# Refining a minibinder against a DUF1840 protein

The target is a DUF1840 domain-containing protein from Chromatiales, and the sequence used here may represent a single domain of it.

Target sequence: MIVTFHSKDYYPITMFGEAALQLIEKMGCTPKVPGAIYAEDVPQALWQLQQNLEDLPQDLTATVAAEAAEAQVSLHTRAVPLLEMLRGAAKKQHNISWD

The binding site combines the target's N-terminal strands, the loop between them and a neighbouring helical region. A helical minibinder of 94 residues lies across this surface.

Starting binder: DNDIEEIVDKYAELIESGPGKDFKRIILNIASSGGPKDAKKIIRKLARRARPYKKELISELEEFIEAIESGEYGESFREYVREFKELLREIRSQ

Co-folded model of the target and the binder:
Amino acid sequence: MIVTFHSKDYYPITMFGEAALQLIEKMGCTPKVPGAIYAEDVPQALWQLQQNLEDLPQDLTATVAAEAAEAQVSLHTRAVPLLEMLRGAAKKQHNISWD
Amino acid sequence: DNDIEEIVDKYAELIESGPGKDFKRIILNIASSGGPKDAKKIIRKLARRARPYKKELISELEEFIEAIESGEYGESFREYVREFKELLREIRSQ
Repeated sequence: MIVTFHSKDYYPITMFGEAALQLIEKMGCTPKVPGAIYAEDVPQALWQLQQNLEDLPQDLTATVAAEAAEAQVSLHTRAVPLLEMLRGAAKKQHNISWD
Repeated sequence: DNDIEEIVDKYAELIESGPGKDFKRIILNIASSGGPKDAKKIIRKLARRARPYKKELISELEEFIEAIESGEYGESFREYVREFKELLREIRSQ
């Protein structure tokens, strides 16, 4: 499954759906596709994602099964462009959606 | 597989459409979408579809590797450097 995040003036972010659903949940949103948050809620979503990523056990990044290591790159690494989208959307008061 | 082809299709369409040719963003988003080998496959396929922009893609991929090595992203993409250097050699040889 593939999920794409959208925000005005930001390049779309396409990622594998398993990681996307985990990030959506860590934003404090229902982990469902499709979905959206209004601009007013973006600062809260940004803050929640930042907090939840900092609370991740090191085991997720250090627990490497040989075959799964490629697909299990840390959620923080996968969140890099989404964090930038959230920061920009918070500043410019844009909505964010995913499908 | 189908997911990799779908991602390649989406970025190829974006290159042809209005937001277009932000290869710095494209590389960052692809690297974040999966592991190093999946990202390598996606960029390889995209380079074949976007032949007029091959020089820009190479330049931005080089800059991304340098940013990783300089610590701009902390530890996030360090495991990608080997695969992306191999990819550069492949693309340059075409």

All structures and binding outcomes here are computed, and none has been measured. Each design is built from, and compared with, the template: the best binder found up to that point.

## Design 1

The swap p.Lys37Glu, in the binder's third helix, is predicted to impair binding. Lys37 lay against the target's Glu70 and hydrogen-bonded to it through the backbone. With glutamate, the complex cannot be modelled reliably. Repulsion between the two acidic side chains is a plausible cause, and the starting binder remains the template.

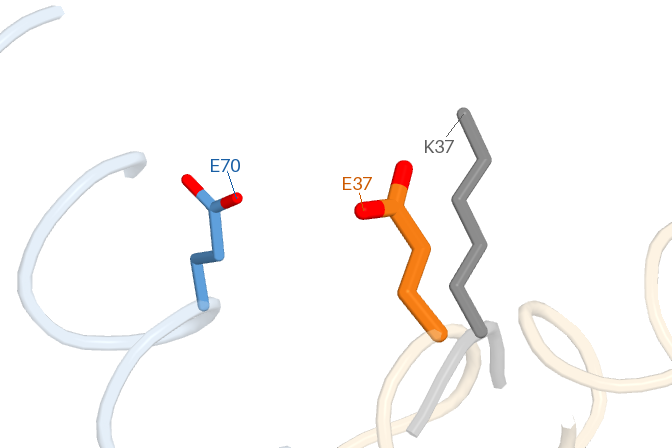
The p.Lys37Glu swap beside target Glu70, with the old side chain in gray, the new one in orange and the target in blue. Only one of the repeated predictions is pictured each time, with dashes for its possible hydrogen bonds; the text follows the consensus of the predictions, so the two can differ.

## Design 2

With p.Asn29His/p.Glu79Gly, the modelled interaction gets stronger. Asn29, in the second helix, touched target Ile13 and hydrogen-bonded to the backbone of target Pro12. Histidine keeps both contacts, adds a hydrogen bond to target Tyr10 and rests against target Tyr10, Tyr11 and Pro81. Its polar ring seems well suited to these aromatic neighbours.

In the fifth helix, Glu79 only grazed target Val73, and glycine makes no lasting contact. Histidine is the likelier contributor, although the swaps are not tested separately. Both enter the template.

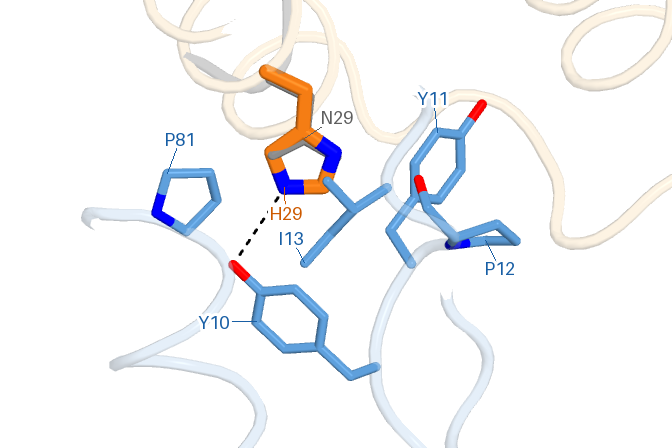
The p.Asn29His swap among target Tyr10, Tyr11, Pro12, Ile13 and Pro81.

## Design 3

The pair p.His29Asn/p.Ser76Tyr is predicted to impair binding severely. Restoring asparagine leaves only the hydrogen bond to target Pro12 at position 29. Tyr76, in a binder loop, adds target His76 to serine's contact with target Thr77, while binder Lys37 and Asp38 lose their backbone bonds to target Glu70. The decline is consistent with a useful histidine, but the tyrosine may share the blame. Neither swap is kept.

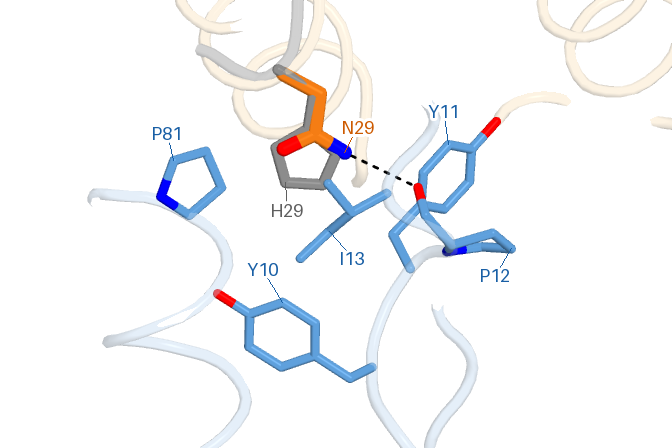
The p.His29Asn swap near target Tyr10, Tyr11, Pro12, Ile13 and Pro81.

## Design 4

Combining p.Leu14Ile/p.Asp38His/p.Tyr80Arg makes the modelled interaction much weaker. Leu14, in the first helix, rested on target Tyr11 and Pro12. Asp38, in the third, made a backbone hydrogen bond to target Glu70 despite their like charges, and Tyr80, in the fifth, skimmed target Val73 and Thr77. The new binder has no dependable placement, so no single swap can be blamed, and all are dropped.

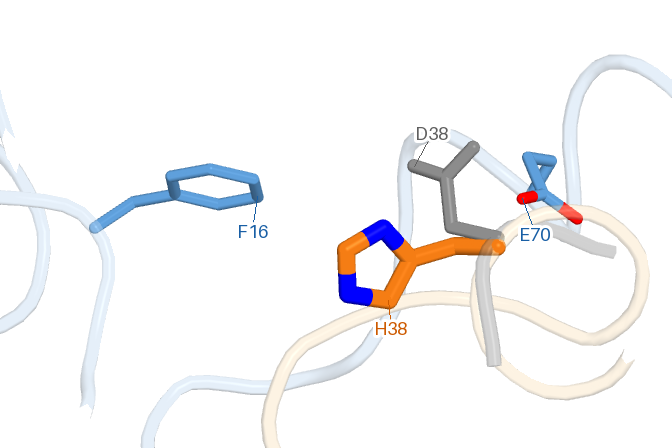
The p.Asp38His swap near target Phe16 and Glu70.

## Design 5

On its own, p.Ala39Ser is predicted to improve binding. Neither side chain at this third-helix position stays in touch with the target. Elsewhere, binder Ile4, Leu28 and Ser33 gain contacts with target Phe16, Val80 and Met15, respectively. The small polar residue may act indirectly by adjusting how the helices sit. Ser39 joins the template.

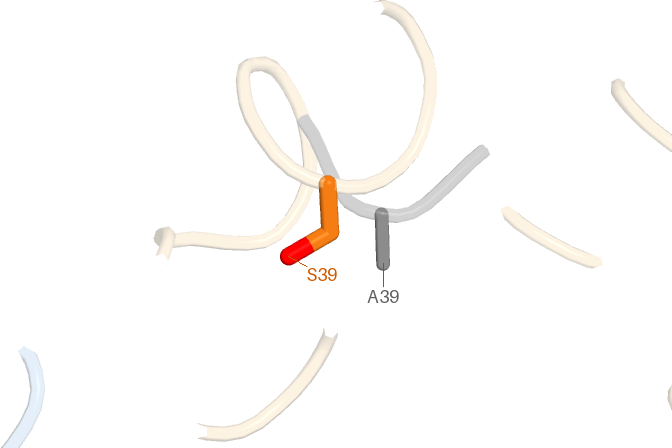
The p.Ala39Ser swap, with no target residue near enough to be drawn.

## Design 6

The modelled interaction for p.Ser32Thr/p.Asp38Asn/p.Phe77Tyr is weaker. In the second helix, the branched Thr32 keeps target Pro81 but trades target Arg78 for Thr77. Asn38 removes the like charge beside target Glu70, yet also loses the backbone bond to it. The binder's loop residue Phe77 lay against target Thr77 and Val80, whereas tyrosine merely brushes target Val73. Any of these losses could matter, and the template stands.

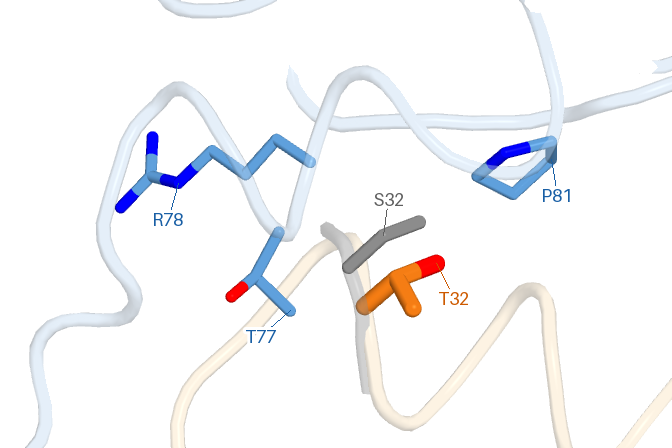
The p.Ser32Thr swap beside target Thr77, Arg78 and Pro81.

## Design 7

Introducing p.Asp3Glu/p.Ser76Tyr is predicted to impair binding. In the first helix, the longer Glu3 still hydrogen-bonds to the backbone of target Met1 and touches target Phe16, but loses its close fit against target Met1 and Ile2. Tyr76 replaces serine's side-chain hydrogen bond to target Thr77 with a backbone one and adds a bond to target His76. More hydrogen bonds at one position do not guarantee a better interface, and the pair is set aside.

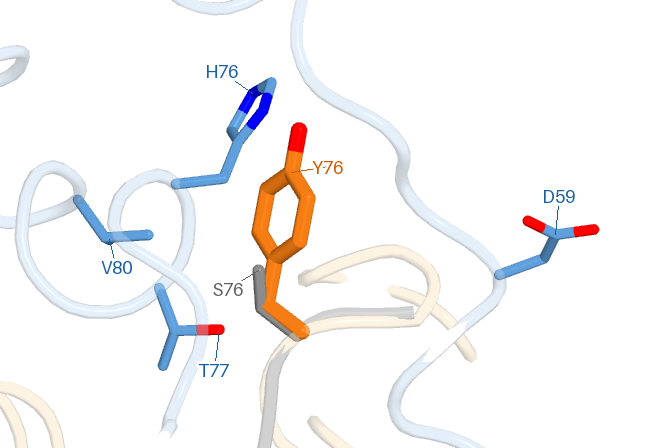
The p.Ser76Tyr swap near target Asp59, His76, Thr77 and Val80.

## Design 8

With p.Lys21Met/p.Ser33Ala, the modelled interaction gets far weaker. Position 21, in the loop joining the binder's first two helices, only grazes target Tyr11 with either side chain. Ala33, in the second helix, retains contacts with target Met15 and Arg78 but lacks the hydroxyl that bonded to the backbone of target Phe16. Binder Pro19 and Ile26 also come away from target Tyr11. This design cannot separate the two effects and is discarded.

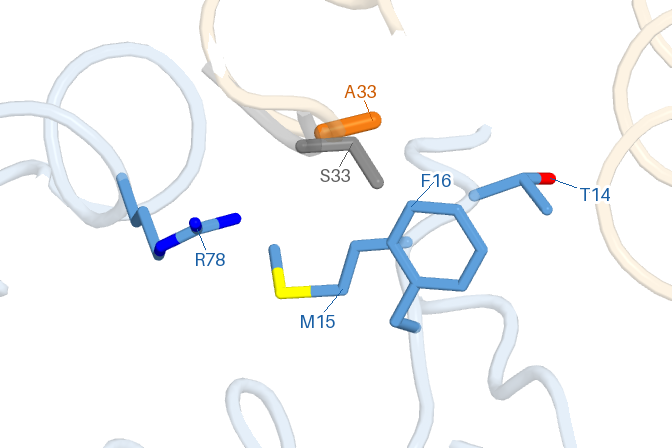
The p.Ser33Ala swap beside target Thr14, Met15, Phe16 and Arg78.

## Design 9

A large impairment of binding is predicted for p.Ile7Leu/p.Gly34Ser/p.Phe77Met. Leu7, in the first helix, adds target Thr14 to isoleucine's contacts with target Ile2 and Phe16, but nearby binder Asp3 loses its hold on target Met1 and Ile2. Position 34, in the second helix, remains marginal to the interface. Met77 loses target Val80 and hardly reaches target Thr77, perhaps because a flexible chain covers them less well than a ring. The template is unchanged.

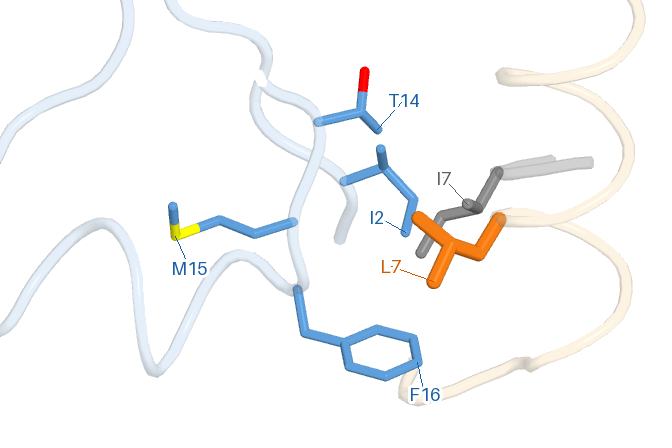
The p.Ile7Leu swap among target Ile2, Thr14, Met15 and Phe16.

## Design 10

The swaps p.Glu6Trp/p.Lys37Met/p.Ser76Asn make the modelled interaction weaker. Despite its bulk, Trp6 in the first helix touches only target Ile2, as glutamate did. Met37 loses the backbone bond to target Glu70. Asn76 gains a second hydrogen bond to target Thr77 and reaches target Val80, but this apparently fails to offset losses that include binder contacts with target Phe16. None is carried forward.

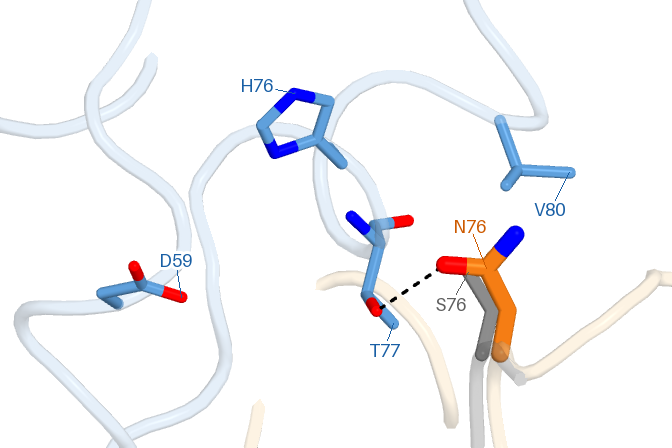
The p.Ser76Asn swap near target Asp59, His76, Thr77 and Val80.

## Design 11

Tested alone, p.Lys21Met is predicted to impair binding sharply. The residue's own contact with target Tyr11 stays faint, but binder Pro19 and Ile26 again let go of that tyrosine. Lysine may help maintain the loop's shape in a way that hydrophobic methionine cannot. This swap could account for the decline in design 8 without any harm from Ala33. The template keeps its lysine.

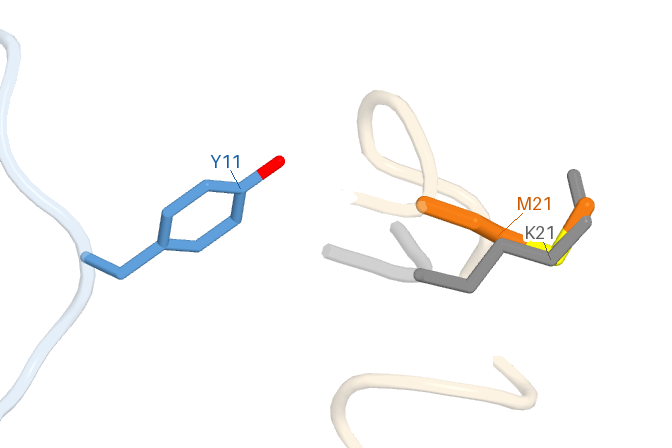
The p.Lys21Met swap near target Tyr11.

## Design 12

After p.Arg25His, the modelled interaction is weaker. Arg25, in the second helix, lay along target Tyr10 and Tyr11 and formed a salt bridge with target Glu84. Histidine, shorter and mostly uncharged, keeps only the Tyr10 contact. The two lost interactions probably explain the result, and the swap is not adopted here.

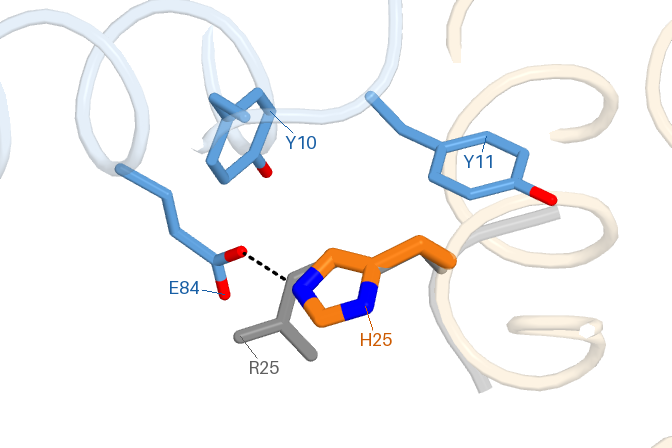
The p.Arg25His swap near target Tyr10, Tyr11 and Glu84.

## Design 13

Together, p.Arg25His/p.Ser32Ala/p.Ser33Ala are predicted to improve binding. His25 still lacks the salt bridge, but now touches both target Tyr10 and Tyr11. Ala32 keeps serine's contacts with target Arg78 and Pro81. Ala33 keeps target Met15 and a backbone bond to target Arg78, while giving up the bond to target Phe16.

Since His25 alone was unfavorable, the alanine pair makes the difference, though their shares are unknown. Alanine favors helices and is easier to bury than serine, which may let the second helix settle against the target. All three swaps enter the template.

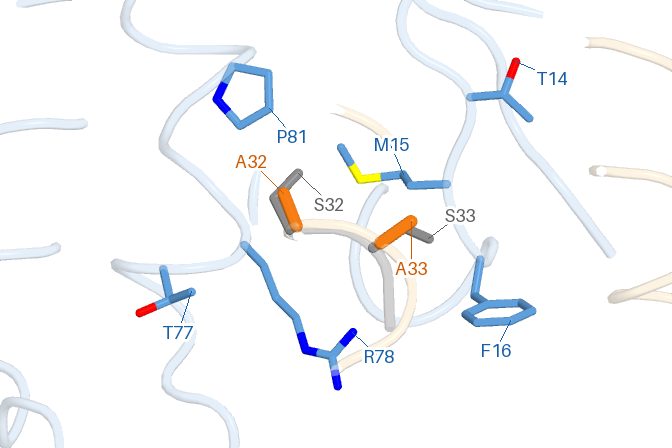
The p.Ser32Ala/p.Ser33Ala swaps beside target Met15, Phe16, Arg78 and Pro81.

## Design 14

The modelled interaction with p.Ile26Val/p.Phe77Val gets much weaker. Both swaps shrink a hydrophobic side chain. Val26, in the second helix, falls short of target Tyr11, and Val77 keeps target Thr77 but loses Val80. Binder His29 also parts from target Ile13. The smaller residues probably leave gaps that new contacts from binder Leu28 and Ala32 cannot make up for, and both are rejected.

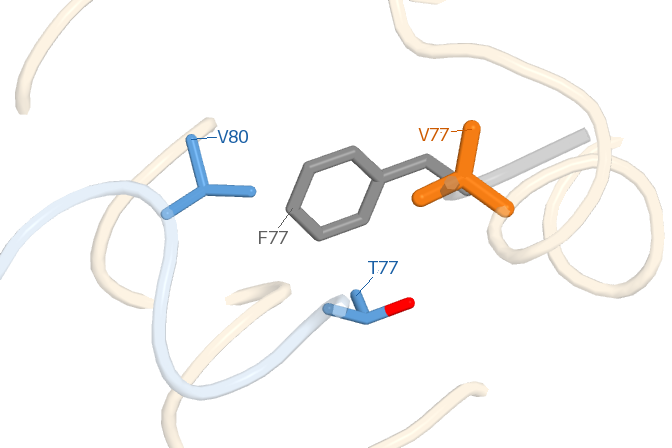
The p.Phe77Val swap beside target Thr77 and Val80.

## Design 15

The loop swap p.Asp22Phe is predicted to impair binding greatly. Phenylalanine touches target Tyr11, as aspartate did, and adds a backbone hydrogen bond to it. However, binder Gly20 loses its own backbone bond to that tyrosine, and binder Pro19 leaves target Tyr11 and Pro12. The bulky ring seems to rearrange a loop that already fitted, so Asp22 stays.

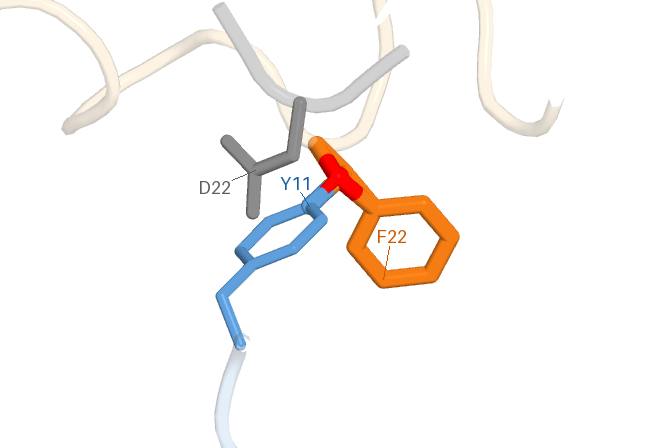
The p.Asp22Phe swap beside target Tyr11.

## Design 16

Pairing p.Lys21Met/p.Asp38Gln leaves the modelled interaction far weaker. Position 21 has no persistent contact before or after, and position 38 exchanges a glancing contact with target Phe16 for one with target Glu70. Binder Pro19 and Gly20 lose their hold on target Tyr11. Given design 11, methionine is the main suspect, and the template is retained.

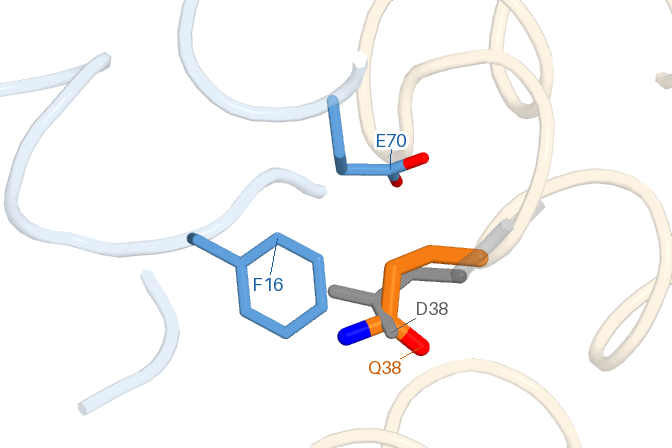
The p.Asp38Gln swap near target Phe16 and Glu70.

## Design 17

For p.Pro19Met/p.Asp22Leu, the prediction is that binding is heavily impaired. Both new loop residues make backbone hydrogen bonds to target Tyr11, but neither nestles against it as the originals did. Binder Leu14, Gly20 and Ile26 lose that tyrosine too. Removing the rigid proline and the polar aspartate may reshape the loop, and neither swap is kept.

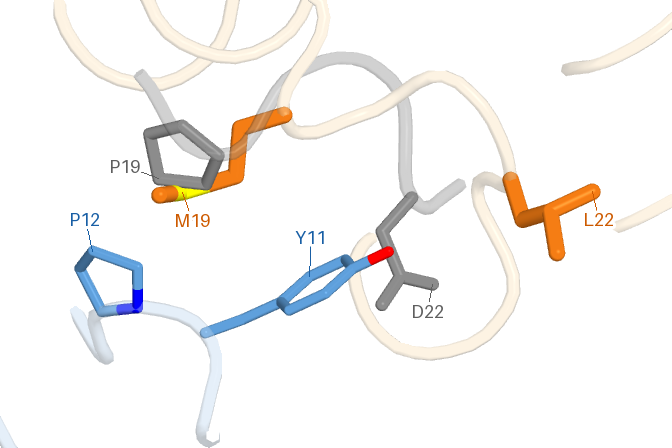
The p.Pro19Met/p.Asp22Leu swaps beside target Tyr11 and Pro12.

## What this target wants

The best binder overall is design 13, which carries p.Arg25His/p.Asn29His/p.Ser32Ala/p.Ser33Ala/p.Ala39Ser/p.Glu79Gly. Its interface is modelled with confidence, and it is predicted to bind far better than the starting binder.

Final binder: DNDIEEIVDKYAELIESGPGKDFKHIILHIAAAGGPKDSKKIIRKLARRARPYKKELISELEEFIEAIESGEYGESFRGYVREFKELLREIRSQ

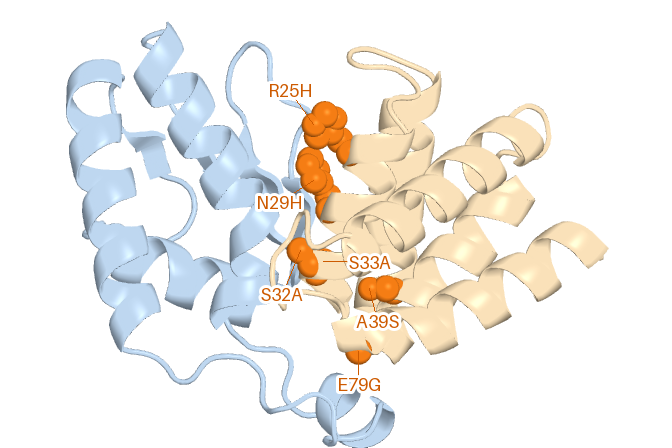
The final complex, with the target in pale blue, the binder in pale orange and side chains that differ from the start as orange spheres.

The predictions favor a close fit around target Tyr10, Tyr11 and Pro12. The binder supplies it with hydrophobic Leu14 and Ile26, a loop containing Pro19, Gly20, Lys21 and Asp22, and the hydrogen-bonding ring of His29. Small alanines at binder positions 32 and 33 suit target Met15, Arg78 and Pro81. His25 is supported only in their company, while Ser39 appears to help indirectly.

On one flank, binder Asp3 and Ile7 provide a hydrogen bond and hydrophobic cover for target Met1, Ile2 and Phe16. On the other, small polar Ser76 and aromatic Phe77 meet target Thr77 and Val80. Every design that altered these four binder residues fared worse, though each carried several swaps.

The predictions argue against glutamate at binder position 37, near target Glu70, and most strongly against large hydrophobic replacements at positions 21 and 22, which cost the binder existing contacts with target Tyr11.